The target is phthiocerol synthesis polyketide synthase type I PpsC, possibly just one domain of it.

Target sequence: MHAALVTSFDRPPQYTEVPDPEPGPDEVLVHVLAAGLHPRVRSGAAGTHYTSDGALPLVPGFDGVGRTEDGRRVFFAGLHAPRGSMAELVAVPAGRLVELPPGLDDVTIAAAMNPAMSAWLALRHRAALQPGESVLVLGATGNAGRLAVQLARHLGARRIVGAGRDATSLEVVRRLGADAIVPLTADDVAERLAREAADVDVVVDYVWGAPTEQALAAVTGARSDPAHLLRWVHVGATAGPTITLPAATLRKTNVQVSGSGQGSVSPEGMVGAITELATLLPQVRPAVDVVAVPLREVAAAWEARTASGTRVVLVP

Starting minibinder: SNEKVEELKEKVRSGEDLDEIKFLFNSLMGTSDEDEVRQFLNEFAQKTDNEEIKDVLLDLLEDWADQF

Every structure and binding effect described here was predicted by computation rather than measured.

## Trial 1: D35Y

Introduced into the starting binder, D35Y was a setback for predicted binding. It replaced a small acidic side chain in helix 3 with a large aromatic one. Neither version could be placed reliably on the target, so contacts could not explain the loss. The starting design remained the incumbent, the best design so far.

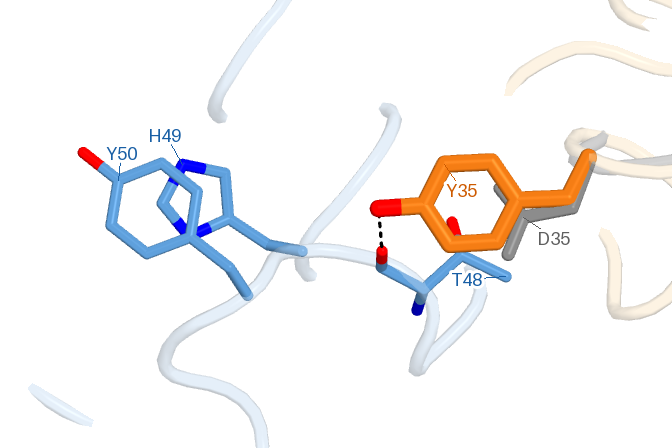
D35Y near target T48, H49 and Y50, with the old binder laid onto the new pose, the old side chain in gray, the new one in orange and target residues in blue. Here and below, any dashes link polar atoms that lie close in one sampled model; the description keeps to bonds found in a majority of the models.

## Trial 2: D35N

When introduced into the incumbent, D35N impaired modelled binding. Asparagine keeps roughly the shape of aspartate but drops its charge. Tyrosine had also removed that charge, so an acid may be useful here, although the uncertain poses identified no partner for it. The binder kept D35.

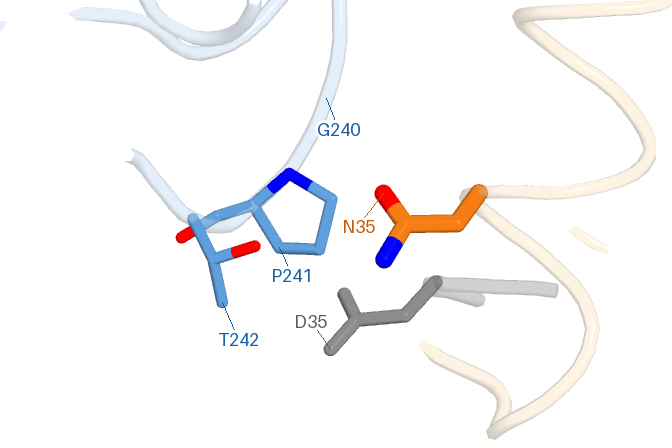
D35N with target G240, P241 and T242.

## Trial 3: G30T + D55W + Q67W

Owing to G30T + D55W + Q67W, the complex was predicted to weaken. A flexible loop glycine became a branched threonine, while bulky tryptophans entered helix 4 and the C-terminal tail. With no dependable pose, no single substitution could be blamed, and all were dropped.

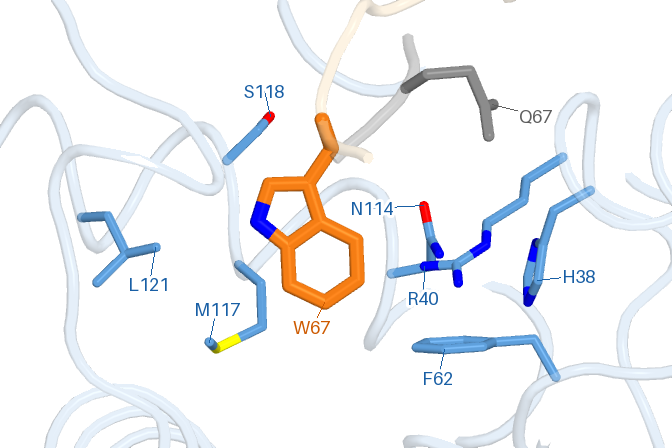
Q67W among target H38, R40, F62, N114, M117, S118 and L121.

## Trial 4: F23S + E62S + Q67I

The prediction for F23S + E62S + Q67I was reduced affinity. Small serines replaced an aromatic ring in helix 2 and an acid in helix 4, and the tail traded an amide for a hydrocarbon. The binder's placement stayed uncertain, and the incumbent stood.

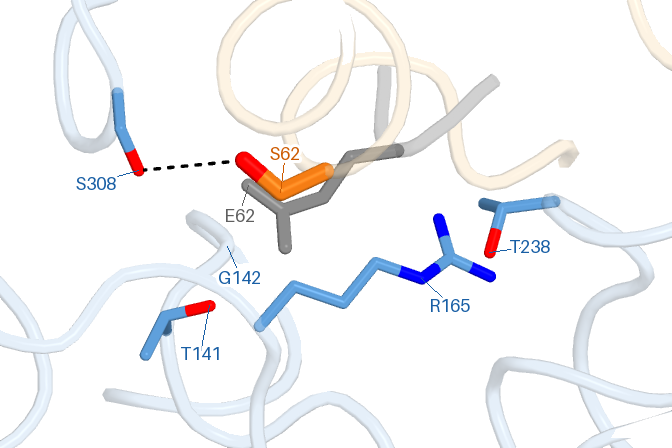
E62S with target T141, G142, R165, T238 and S308.

## Trial 5: E62N

After E62N, computed binding to the target deteriorated. This helix 4 side chain became shorter and neutral. Glutamate's reach or charge may therefore matter, though no trustworthy contacts were available to test that inference. The binder kept E62.

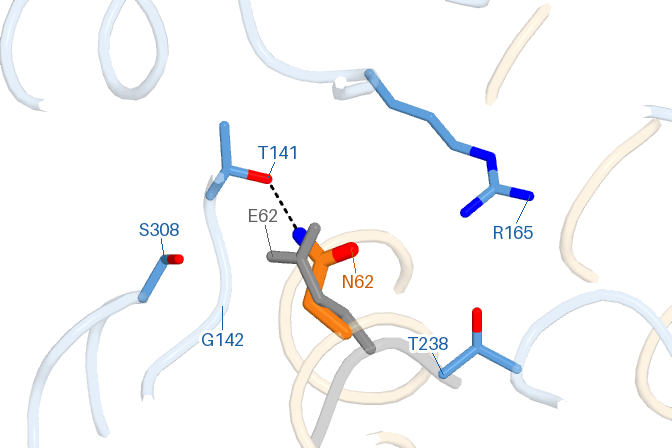
E62N beside target T141, G142, R165, T238 and S308.

## Trial 6: D19N + F23V + D35L

Introduced together, D19N + F23V + D35L set predicted binding back. They removed negative charges from helices 2 and 3 and put valine, a relatively poor helix former, into helix 2. The modelled complex was too uncertain to show what mattered, and the set was discarded.

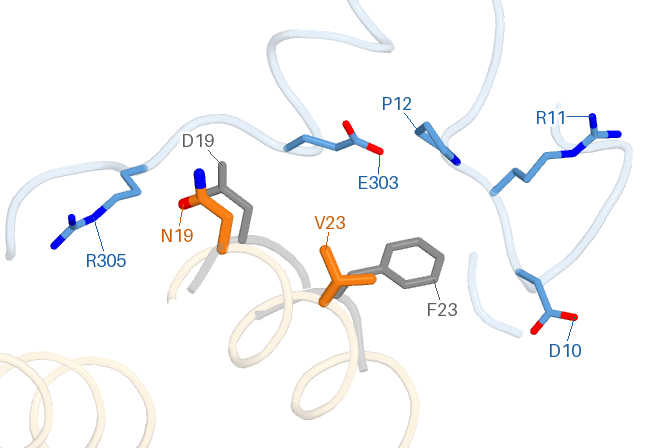
F23V and D19N with target D10, R11, P12, E303 and R305.

## Trial 7: M29L

When made in the incumbent, M29L impaired predicted binding. Both residues are hydrophobic, but leucine is branched where methionine is long and pliable. This loop position may be sensitive to shape, although neither pose was firm enough to say how. The binder kept M29.

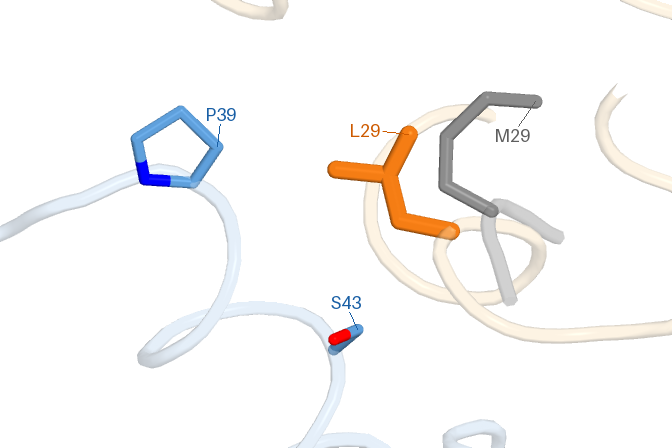
M29L next to target P39 and S43.

## Trial 8: S27T + D35V + E62K

With S27T + D35V + E62K, the modelled complex weakened. Helices 2 and 3 gained branched side chains, and a charge in helix 4 was reversed. The result fitted the earlier losses on replacing the binder's D35 or E62, but offered no reliable contacts to confirm a cause. Nothing was carried forward.

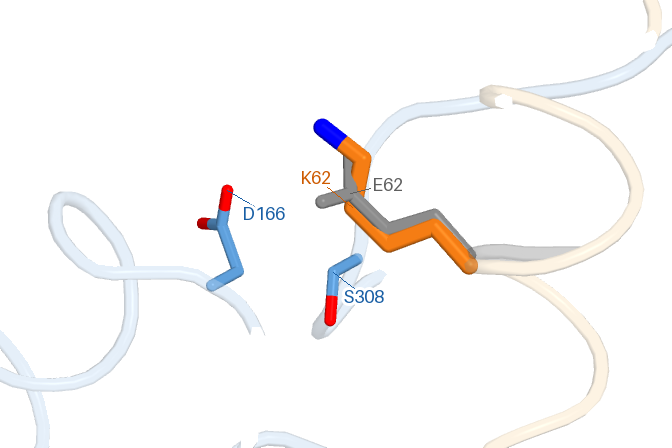
E62K near target D166 and S308, with the old binder laid onto the new pose.

## Trial 9: N42L + Q67I

N42L + Q67I was predicted to reduce affinity. Amides in helix 3 and the tail gave way to greasy side chains that cannot form hydrogen bonds. Without a settled pose, it was unclear whether any such bonds were lost. The incumbent held.

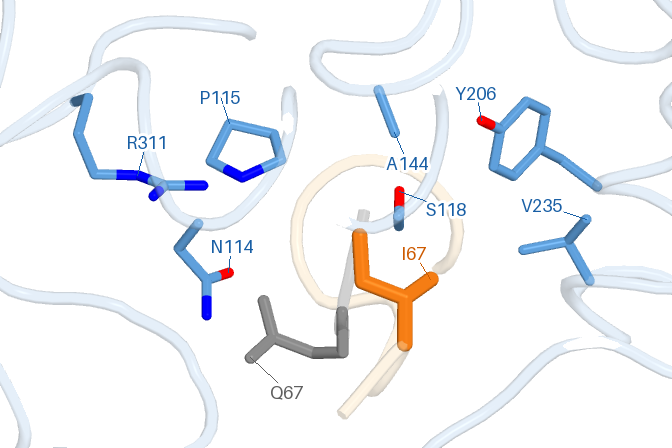
Q67I among target N114, P115, S118, A144, Y206, V235 and R311.

## Trial 10: D19G + N42R + E62G

Predicted binding deteriorated after D19G + N42R + E62G. Glycines replaced acids in helices 2 and 4, and helix 3 gained a positive charge. Glycine tends to loosen helices, a plausible cost that the uncertain structures could not establish. The set was dropped.

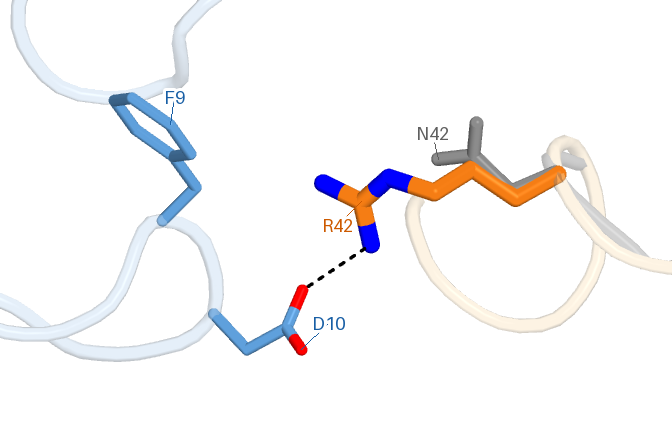
N42R near target F9 and D10, with the old binder superimposed on the new pose.

## Trial 11: L58M + D66R

Introduced into the incumbent, L58M + D66R was a setback for computed binding. The helix 4 change was conservative, whereas the tail exchanged a short acid for a long base. No clear binding mode emerged to separate their effects, and neither was kept.

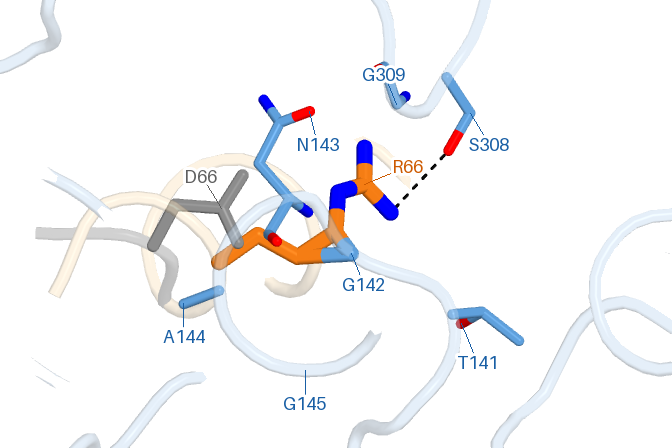
D66R with target T141 through G145, S308 and G309.

## Trial 12: D59I + A65R + F68R

When introduced together, D59I + A65R + F68R impaired modelled binding. Helix 4 and the tail became less negative, and the terminal aromatic ring disappeared. Contacts were again too uncertain to supply a reason, and the incumbent stayed.

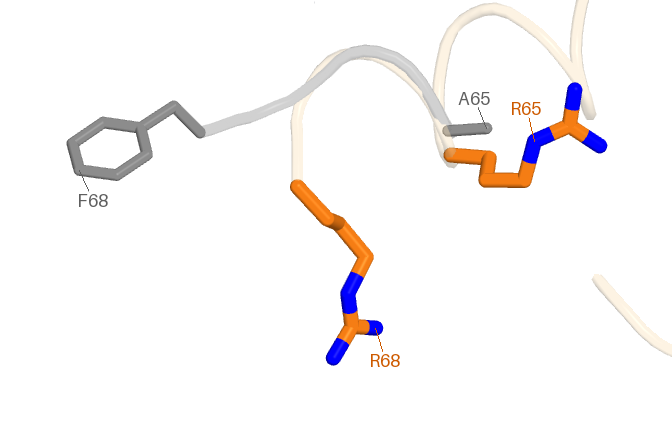
F68R and A65R, with the old binder laid onto the new pose and no target residue close enough to draw.

## Trial 13: L58N + D66N

Owing to L58N + D66N, the complex was expected to weaken. A hydrophobic position in helix 4 turned polar, and the tail lost a charge with little change in size. The pose remained unresolved, as did the cause, and both substitutions were discarded.

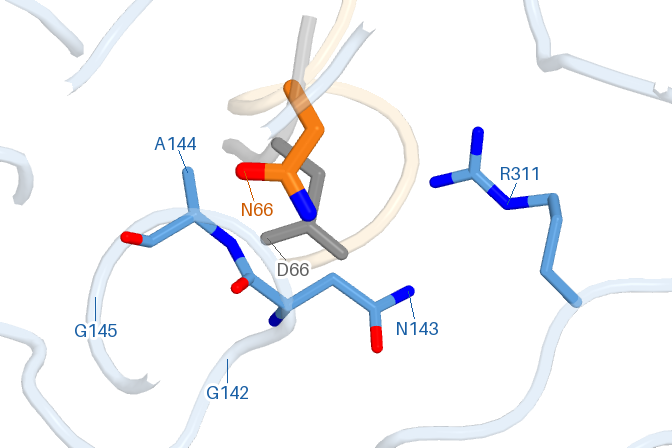
D66N beside target G142 through G145 and R311.

## Trial 14: D66S

D66S was predicted to be roughly neutral for affinity. A small hydroxyl side chain replaced the acid in the tail, suggesting that this charge was dispensable in the starting binder. There was still no reliable placement on the target, and the starting design remained the incumbent.

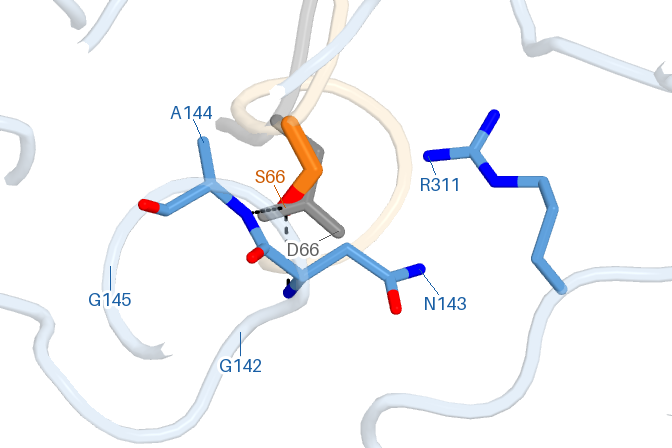
D66S beside target G142 through G145 and R311.

## Trial 15: T31G

After T31G, predicted binding improved greatly. Where the incumbent had no dependable pose, the variant had a defined one, with its loop residue G31 making a backbone-to-backbone hydrogen bond to target T48.

Threonine branches close to the main chain and restricts its angles, while glycine permits turns that other residues resist. That freedom, or simply the loss of bulk, may have let the loop settle against the target. The T31G design became the incumbent.

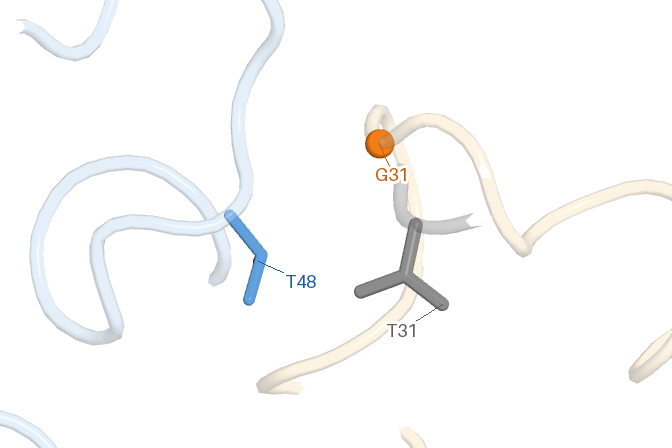
T31G with target T48.

## Trial 16: L18E + K22Q

Introduced into the new incumbent, L18E + K22Q was an improvement for predicted binding. Both positions lie in helix 2. The binder's L18 had made no consistent target contact, whereas E18 formed a salt bridge with target R305. Its K22 had hydrogen-bonded to the backbone of target A304, but also sat near the positive charge of target R42. Neutral Q22 only grazed target A304 and R305.

Elsewhere, binder R38 came to rest against target G240 and P241, and binder D59 against target S308. Binder F23 and D66 lost their packing with target R11 and A144, respectively, and binder E62 lost its hydrogen bond to target S308.

A better charge match to the target's arginines is a plausible explanation, though neither substitution was tested alone. Both joined T31G in the incumbent.

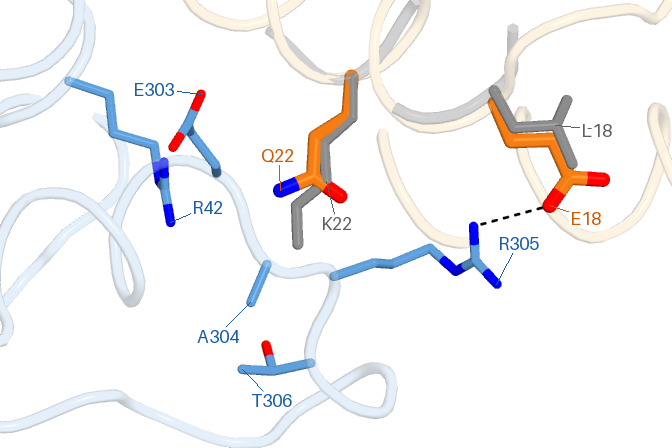
K22Q and L18E with target R42 and E303 through T306.

## Trial 17: F23L + N26F + D66S

When added to the incumbent, F23L + N26F + D66S improved modelled binding. In helix 2, binder F23 had leaned on target D10, while L23 found no lasting partner. Binder F26 kept N26's packing against target R42 and its backbone hydrogen bond to target S43. It also reached target P39, whose ring is a natural surface for an aromatic side chain.

In the tail, binder S66 gave up D66's salt bridge with target R311 and its hydrogen bond to the side chain of target N143. It retained hydrogen bonds to the target backbone at N143 and A144, along with the bond from its own backbone to R311, and nestled against A144 as well as N143.

Binder Q22 gained hydrogen bonds to the target's A304 backbone and to both the backbone and side chain of T306. Meanwhile, binder E18 lost its salt bridge with target R305, and binder G30 and G31 lost their backbone bonds to target Y50 and T48, respectively.

The new packing and hydrogen bonds may have outweighed those losses. D66S alone had been about neutral, but in a different background, so credit could not be divided. All three substitutions were kept.

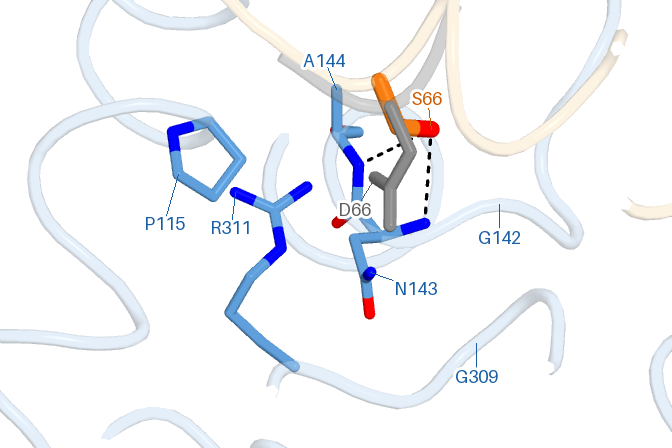
D66S among target P115, G142, N143, A144, G309 and R311.

## What this target wants from a binder

The best design carried L18E + K22Q + F23L + N26F + T31G + D66S. It had a confidently modelled interface and was predicted to bind far better than the start.

Final sequence: SNEKVEELKEKVRSGEDEDEIQLLFFSLMGGSDEDEVRQFLNEFAQKTDNEEIKDVLLDLLEDWASQF

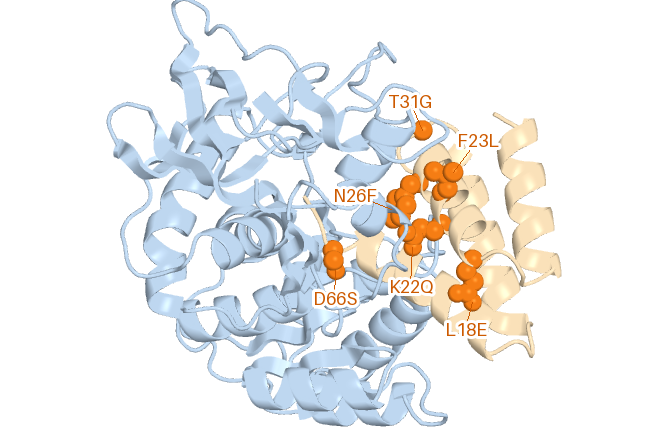
The whole final complex, with the target in pale blue, the binder in pale orange and side chains that differ from the start as orange spheres.

The predictions favor glycine at binder position 31, the only substitution that helped by itself. Its hydrogen bond later vanished as the design improved, suggesting that flexibility or small size matters more than that bond. In helix 2, they favor a combination that includes a neutral hydrogen-bonding residue at 22, facing target A304 and T306, and an aromatic at 26, against target P39 and R42.

Unchanged residues carry much of the remaining modelled interface. The backbones of binder S27 and M29 bond to target T48 and S43, respectively, and the polar D35, R38, Q39 and N42 of helix 3 line the target loop from A237 to P241. Helix 4 supplies acids: D59 pairs with target R165 and R305, D63 pairs with target R311, and E62 hydrogen-bonds to target T141 and S308. Binder V56, L58, L60 and W64 add hydrophobic packing.

In the tail, the favored design has a small polar residue at 66, an amide at 67 that bonds to the backbone of target R40, and an aromatic at 68, surrounded by target residues including M117, L121, V265 and M270.

The predictions argue against M29L and against removing the binder's acids at 35 and 62, although those losses came from uncertain poses. Evidence from combined substitutions also suggests, more tentatively, keeping binder Q67 and F68 and avoiding a positive charge at position 22, beside target R42.